The site on this bacterial Peptidase A2 domain-containing protein posed a problem of mixed chemistry. A short, acidic helix lay beside strands and loops where prolines, isoleucines and a tryptophan were interspersed with charged residues. A binder had to cover the nonpolar surface without stranding polar groups away from water or bringing like charges together.

Target sequence: MELSRVSGRLTGPTGRSERVELLVDTGATLLVIPHDLAERLDVAPLRTQPVVIAGGQRDIWPVGEVRLAVNGQEVTTPCFIAPGGPALLGAVALESLFLAVDPVARRLIPVEGFVG

Starting design, a helical minibinder of 74 residues: ETVVEKIVKSVDEMLKEGGKFSPKARKFLNFLAKEVYRMARDVIKNGGEGKEPFERMYNYFKRFFESEKEKAAQ

Co-folded model of the target and the binder:
Amino acid sequence: MELSRVSGRLTGPTGRSERVELLVDTGATLLVIPHDLAERLDVAPLRTQPVVIAGGQRDIWPVGEVRLAVNGQEVTTPCFIAPGGPALLGAVALESLFLAVDPVARRLIPVEGFVG
Amino acid sequence: ETVVEKIVKSVDEMLKEGGKFSPKARKFLNFLAKEVYRMARDVIKNGGEGKEPFERMYNYFKRFFESEKEKAAQ
Repeated sequence: MELSRVSGRLTGPTGRSERVELLVDTGATLLVIPHDLAERLDVAPLRTQPVVIAGGQRDIWPVGEVRLAVNGQEVTTPCFIAPGGPALLGAVALESLFLAVDPVARRLIPVEGFVG
Repeated sequence: ETVVEKIVKSVDEMLKEGGKFSPKARKFLNFLAKEVYRMARDVIKNGGEGKEPFERMYNYFKRFFESEKEKAAQ
């Protein structure tokens, strides 16, 4: 099945900003950005994290944080720094933006937060 | 000489060669090297357990180094 794509803006800690196409992937724990993009945005790695990537293969990727704006919602969110590949909009980022995938319309819709 | 010792020596040599990379690339390379060294010590401390994650971290380091080396050669 084809994943949804949305436009987002990523802003690093020094104010550098780029508009990017994000593949919505609720199977990804965190927002994923490729290293070249992280470097352009001055996103520094904070630690590394074991991951399971497509096909069940195991890897270890650095983790940083970045400001993400999608559909008028904005949050600072942790991100995996991948060796390459597309940017992925993962579950933590979606929940932090209070957005969910509408699987019928194949669009992001706003949702309420829970405090209990 | 163990696989762990060979990898650590390889990281040492790549760090020296990486001195020519941009400041941002050197900073990221140093971060990755520190993670490889930390995992190397953990493998030795744990009697060889953790070799797979250690080798994966080294592979990330090596891929990044080779990518930067190609940029610097252009």

All structures and binding effects described here were predicted by computation, and none was measured. Each round compared a variant with the parent, meaning the best design up to that point. Mutations always refer to the binder. The first parent was the starting design, which could not be placed reliably on the target.

## Round 1: F28H+M39I+R56V

F28H+M39I+R56V underperformed the parent in silico and was dropped. In the binder's second helix, Phe28 became a more polar ring and Met39 a branched residue, while Arg56 in the third helix lost its charge. Neither design had a dependable pose, so contacts could not explain the decline, and no single mutation could be blamed.

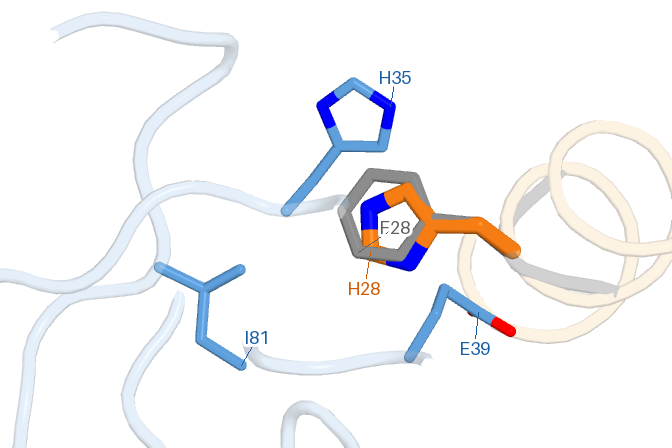
F28H, with the old binder laid onto the new pose, showing the old side chain in gray, the new one in orange, and target His35, Glu39 and Ile81 in blue. Each close-up shows one of several predicted models, with close polar atoms joined by dashes; the text goes by what most predictions agree on, which may be fewer bonds.

## Round 2: F64Y

F64Y was predicted to be harmless but brought no gain, and the parent stayed. It added a hydroxyl to an aromatic ring in the third helix. Placement remained uncertain, leaving only the inference that this conservative change was tolerated.

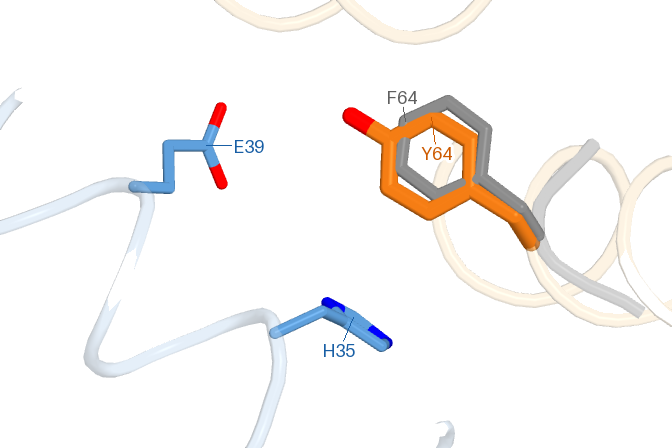
F64Y, shown with target His35 and Glu39.

## Round 3: F28N

Computed binding went down with F28N, which was set aside. A large hydrophobic ring in the second helix became a small amide. With no trustworthy interface to inspect, lost nonpolar surface and asparagine's poor helix propensity were both possible reasons.

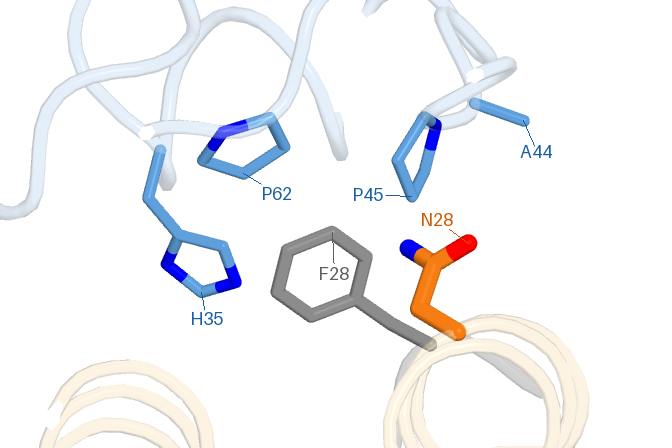
F28N, with His35, Ala44, Pro45 and Pro62 of the target.

## Round 4: F64E

F64E scored below the parent, so the binder kept Phe64. Contacts were again unresolved. Since tyrosine had been tolerated, this third-helix position appeared to prefer an aromatic ring to a carboxylate.

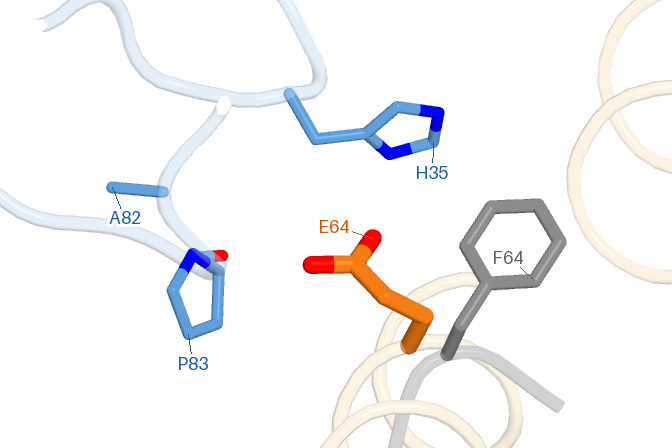
F64E and target residues His35, Ala82 and Pro83.

## Round 5: V3L+F28M+R56H

V3L+F28M+R56H ranked about level with the parent and was not adopted. Binder positions 3 and 28, in the first and second helices, stayed hydrophobic, while position 56 in the third became largely neutral. No settled pose emerged, and the mutations could have been individually neutral or have offset one another.

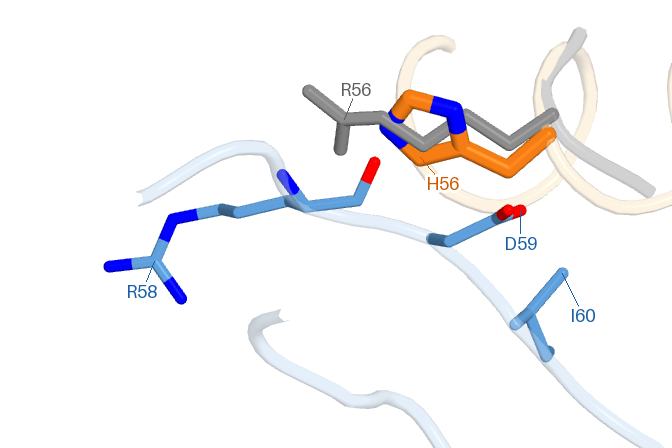
R56H, shown with target Arg58, Asp59 and Ile60.

## Round 6: E35S

E35S was predicted to be harmful and was discarded. The binder's Glu35, in the second helix, lost both its charge and most of its length. Without a reliable complex, these effects could not be separated.

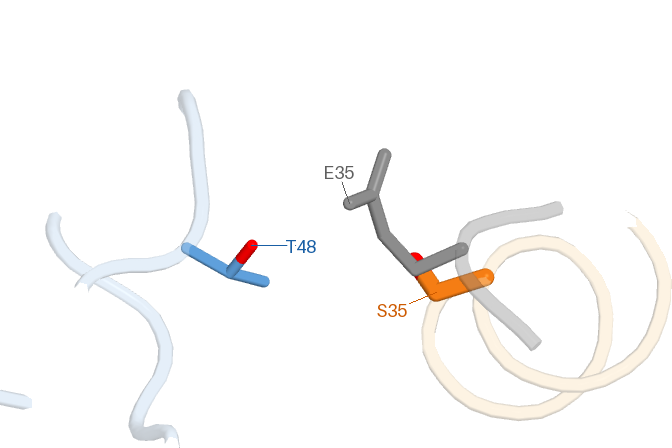
E35S, with target Thr48.

## Round 7: E35D

E35D ranked lower, leaving the parent in place. Aspartate retained the negative charge on a chain shorter by one methylene. Although the pose was still undefined, the result suggested that binder position 35 needed reach or helix stability, and that charge alone was insufficient.

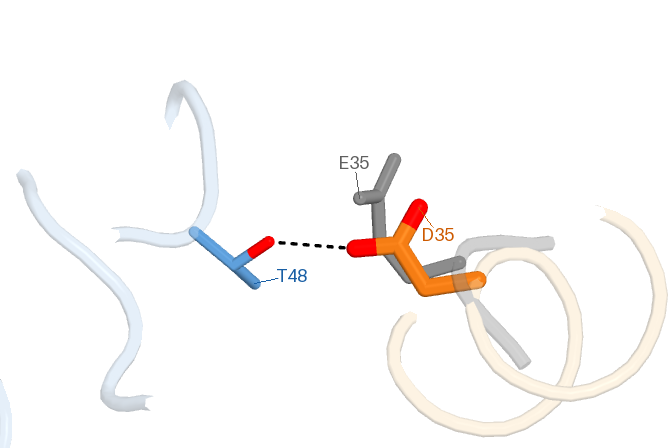
E35D, with Thr48 of the target.

## Round 8: R63H

With R63H, computed binding fell, and the parent was retained. A long, positively charged side chain in the third helix became a shorter, mostly neutral ring. Either length or charge might have mattered, but there were no dependable contacts to decide between them.

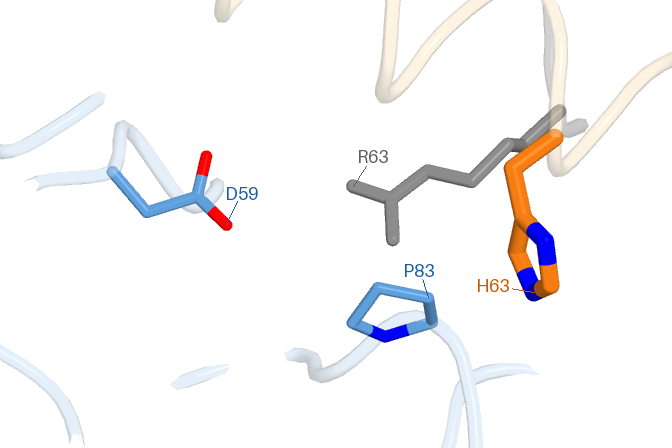
R63H and target residues Asp59 and Pro83.

## Round 9: K24Y

K24Y outperformed the starting design in silico and became the parent. The binder now took up a well-defined position on the target. Its new Tyr24, early in the second helix, rested against target Glu39, Asp42 and Val43 and formed a hydrogen bond to the Val43 backbone.

Lysine might have seemed the natural partner for such acidic surroundings. Tyrosine, however, offered a rigid, flat surface tipped with a hydroxyl, and this pairing of packing with a directional bond plausibly anchored the binder where the target's helix gave way to a loop.

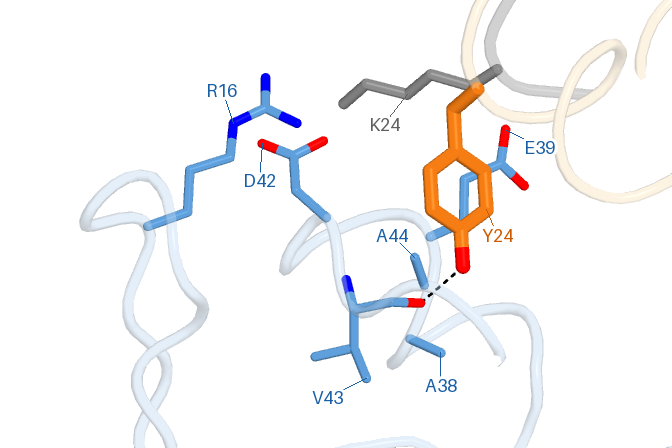
K24Y, shown with target Arg16, Ala38, Glu39, Asp42, Val43 and Ala44.

## Round 10: Y24R+F28M+Y60E

Y24R+F28M+Y60E scored far below the parent and was rejected. The defined pose disappeared when these aromatic residues were replaced. In the parent, Tyr24 had bonded to the target's Val43 backbone, and Phe28 had lain against target Pro45, Pro62 and Ile81. The binder's Tyr60, in the third helix, had covered target Trp61, Pro62 and Pro83 while hydrogen bonding to the Ile81 backbone. Charged replacements probably suited the tyrosine sites poorly, though the loss could not be divided among the mutations.

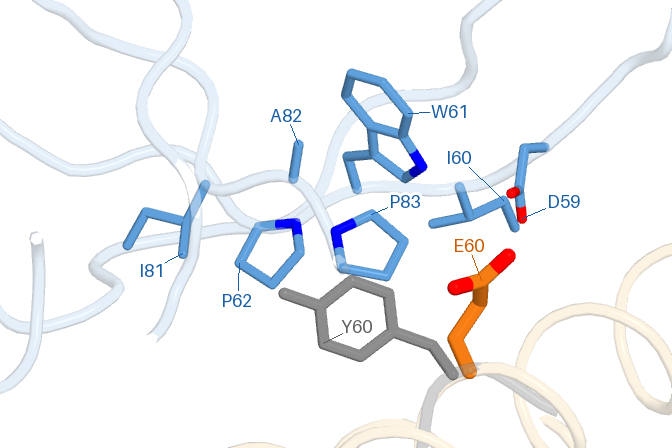
Y60E, with the variant laid onto the earlier design's pose, and target Asp59, Ile60, Trp61, Pro62, Ile81, Ala82 and Pro83.

## Round 11: E68K

Computed binding went up with E68K, which was carried forward. Glu68, in the binder's third helix, had sat near the similarly charged Asp36 and Glu39 of the target, and Lys68 formed salt bridges with both.

Nearby, binder Tyr24 gained contact with target Ala38. Binder Ser67 lost its hydrogen bond to target His35, and binder Lys71 its salt bridge to target Glu39. Turning repulsion into attraction apparently outweighed those losses.

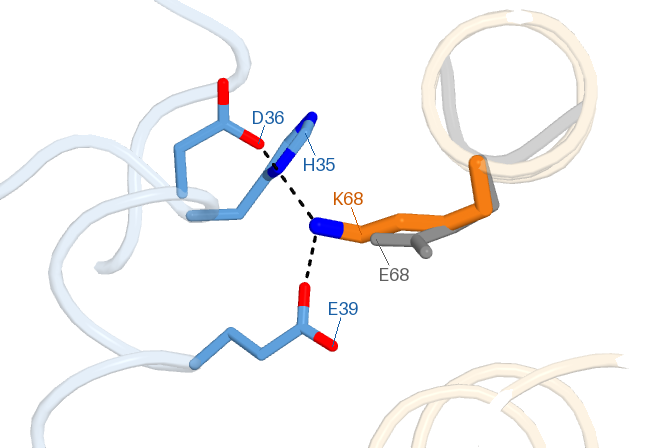
E68K, with His35, Asp36 and Glu39 of the target.

## Round 12: Y24K+F31Y+K68Q

Y24K+F31Y+K68Q was predicted to be very harmful and went no further. The variant could no longer be placed with confidence. It gave up the binder's Tyr24 ring and the Lys68 charge that had paired with target Asp36 and Glu39. It also added a hydroxyl to Phe31 in the second helix, which had lain along target Pro45, Leu46, Arg47 and Thr48. Earlier single mutations made positions 24 and 68 likely contributors, while the effect of F31Y remained unknown.

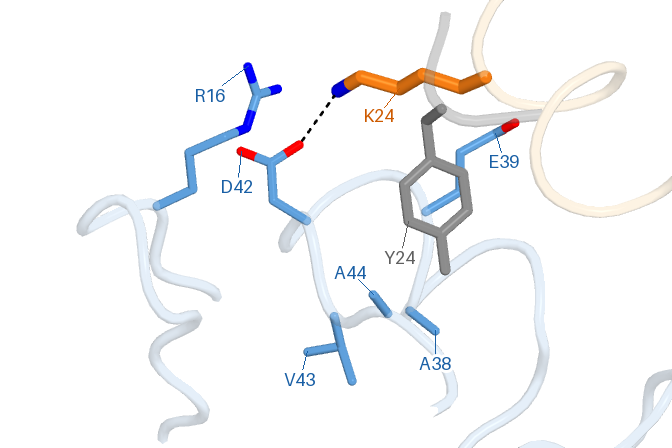
Y24K and target residues Arg16, Ala38, Glu39, Asp42, Val43 and Ala44.

## Round 13: Y24R+F54L+K62L

Y24R+F54L+K62L ranked far lower, and the parent stood. Binder Arg24 still touched target Glu39 and formed a salt bridge with Asp42, but it lost tyrosine's contacts with Ala38 and Val43, including the backbone hydrogen bond. It also pressed against the target's positively charged Arg16.

Elsewhere, target Glu39 exchanged a hydrogen bond with binder Ser22 for one with the backbone of binder Ala25. Binder Phe28 and Arg56 picked up target His35 and Ile60, respectively. Third-helix positions 54 and 62 had no persistent target contact before or after. Arginine was therefore a plausible cause, although the leucines could have altered the binder's own fold.

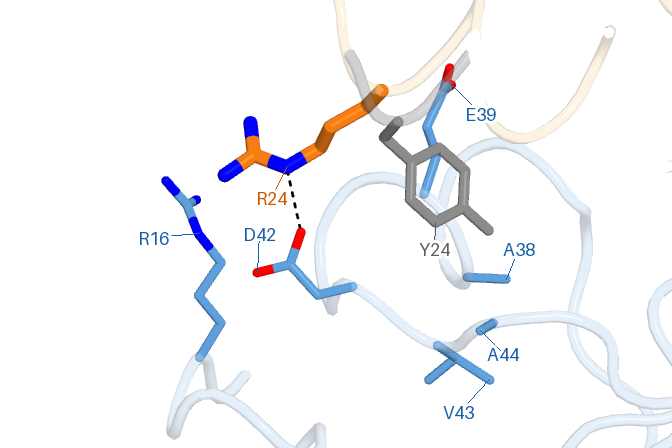
Y24R, shown with target Arg16, Ala38, Glu39, Asp42, Val43 and Ala44.

## Round 14: P53L

P53L scored above the parent and replaced it. Pro53, near the start of the binder's third helix, had only grazed target Ile60, whereas leucine reached target Pro50, Arg58 and Asp59. Binder Met39 also came against target Ile60, and binder Glu52 formed a salt bridge with target Arg58, which lost its contact with binder Arg56. The longer hydrophobic side chain probably filled this edge of the interface better, and removing proline may also have eased the local helix geometry.

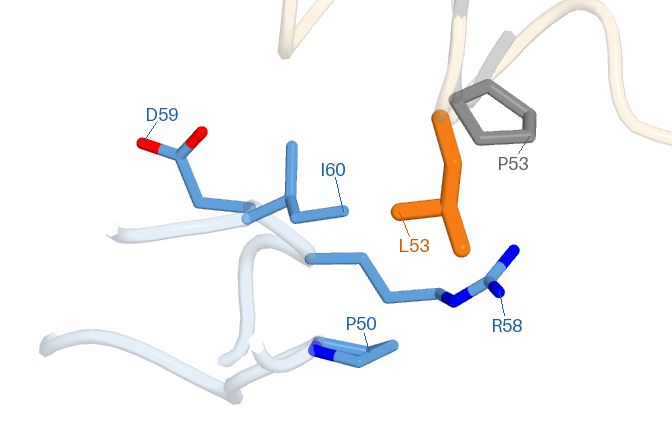
P53L, with Pro50, Arg58, Asp59 and Ile60 of the target.

## Round 15: Y60H

Computed binding dropped sharply with Y60H, so the binder kept Tyr60. That third-helix tyrosine had spanned target Trp61, Pro62, Ala82 and Pro83 and bonded to the Ile81 backbone. Of these partners, histidine retained only Trp61, and it hydrogen bonded instead to target Asp59 and the Ile60 backbone. Binder Arg56 added a hydrogen bond to target Gln57.

The new polar contacts did not compensate. Because the mutation stood alone, it suggested that this proline-rich patch needed the size and reach of tyrosine.

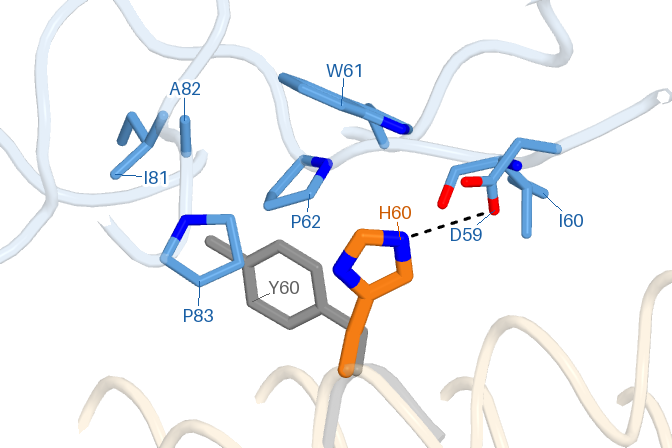
Y60H and target residues Asp59, Ile60, Trp61, Pro62, Ile81, Ala82 and Pro83.

## Round 16: F28M+R56L+A72L

F28M+R56L+A72L was predicted to be helpful, and all three mutations entered the parent. In the second helix, Met28 kept phenylalanine's contacts with target Pro45 and Ile81 but lost Pro62. In the third, Leu56 lay against target Arg58 and Asp59, where arginine had touched Gln57 and Asp59. Binder Glu52 gained packing against target Arg58, and binder position 72 made no lasting contact in either form.

Leucine may have been a better neighbor for the target's Arg58 than another positive charge. No variant isolated that change, however, so the gain belonged to the set.

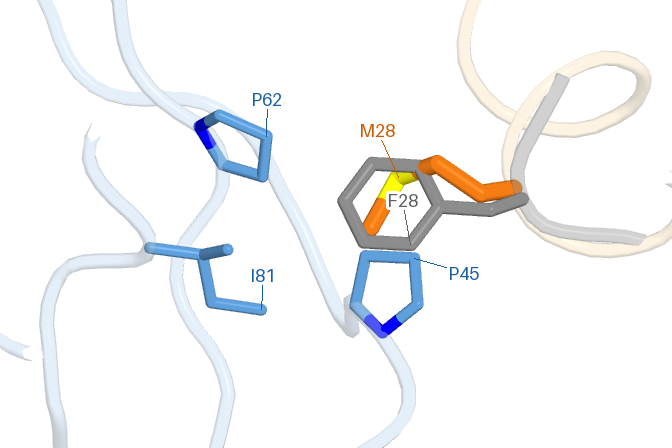
F28M, shown with target Pro45, Pro62 and Ile81.

## Round 17: Y24N

Y24N underperformed in silico and was not kept. Binder Asn24 hydrogen bonded to target Asp42 and the Glu39 backbone, but the ring's packing across Ala38, Glu39, Asp42 and Val43 was gone, as was its bond to the Val43 backbone. Binder Glu52 also lost its packing against target Arg58. Hydrogen bonding alone seemed unable to replace a broad aromatic surface at this end of the second helix.

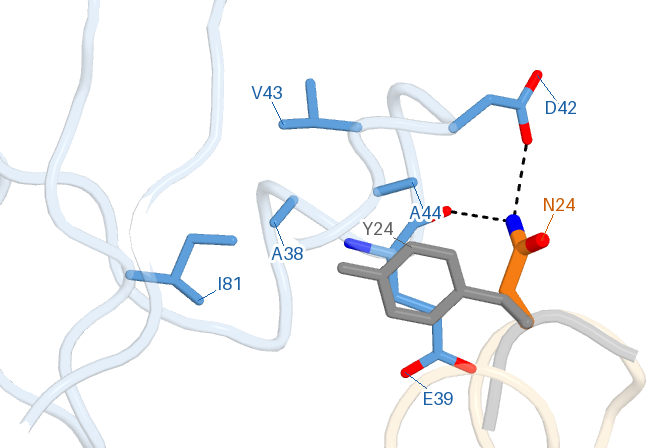
Y24N, with Ala38, Glu39, Asp42, Val43, Ala44 and Ile81 of the target.

## Round 18: E35K

E35K left computed binding essentially unchanged, and the parent remained. In the binder's second helix, Glu35 had both leaned on target Thr48 and hydrogen bonded to it, while lysine kept only the packing. Since charge reversal was tolerated, whereas serine and aspartate had ranked lower, a long, helix-friendly side chain seemed to matter most. This reading was tentative because the shorter residues had been tested on a parent with no reliable pose.

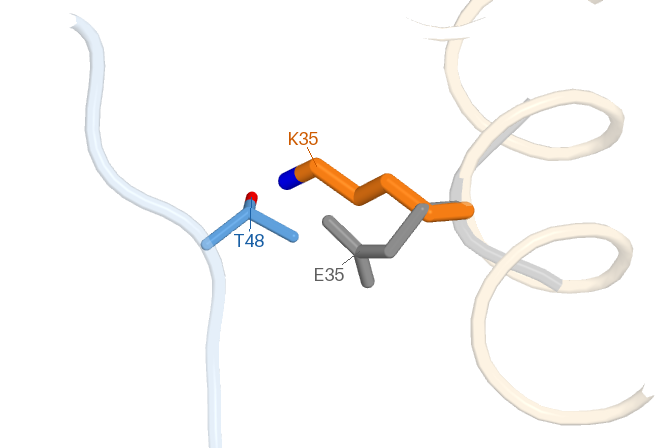
E35K, shown with target Thr48.

## The top-ranked design

The best design came from round 16 and carried K24Y+F28M+P53L+R56L+E68K+A72L. It ranked far above the start in silico, and its interface was predicted with confidence.

Final sequence: ETVVEKIVKSVDEMLKEGGKFSPYARKMLNFLAKEVYRMARDVIKNGGEGKELFELMYNYFKRFFESKKEKLAQ

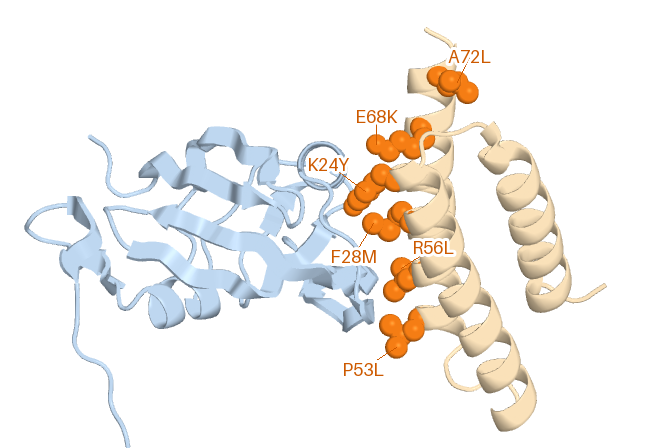
The whole final complex, with the target in pale blue, the binder in pale orange, and side chains that differ from the start as orange spheres.

## What the predictions favored

The predictions favored tyrosines at binder positions 24 and 60, each combining ring packing with a hydrogen bond to the target backbone, at Val43 and Ile81 respectively. They also favored a positive charge at binder position 68, facing target Asp36 and Glu39, and leucine over proline at position 53, against target Pro50 and Arg58.

Hydrophobic side chains filled much of the remaining modelled interface. Binder Met28 met target Pro45 and Ile81, binder Leu56 met target Arg58 and Asp59, and binder Phe64 met target His35. Long side chains appeared preferable at binder positions 35 and 63, beside target Thr48 and Pro83. The binder's Ser22, Phe31, Glu52 and Met57 also made contacts, but were never tested individually.

The predictions argued against an acid at binder position 64 or 68, asparagine at 28, short side chains at 35 and histidine at 63. Above all, they disfavored trading either tyrosine for a smaller polar or a charged residue, even when the replacement offered new hydrogen bonds or a salt bridge.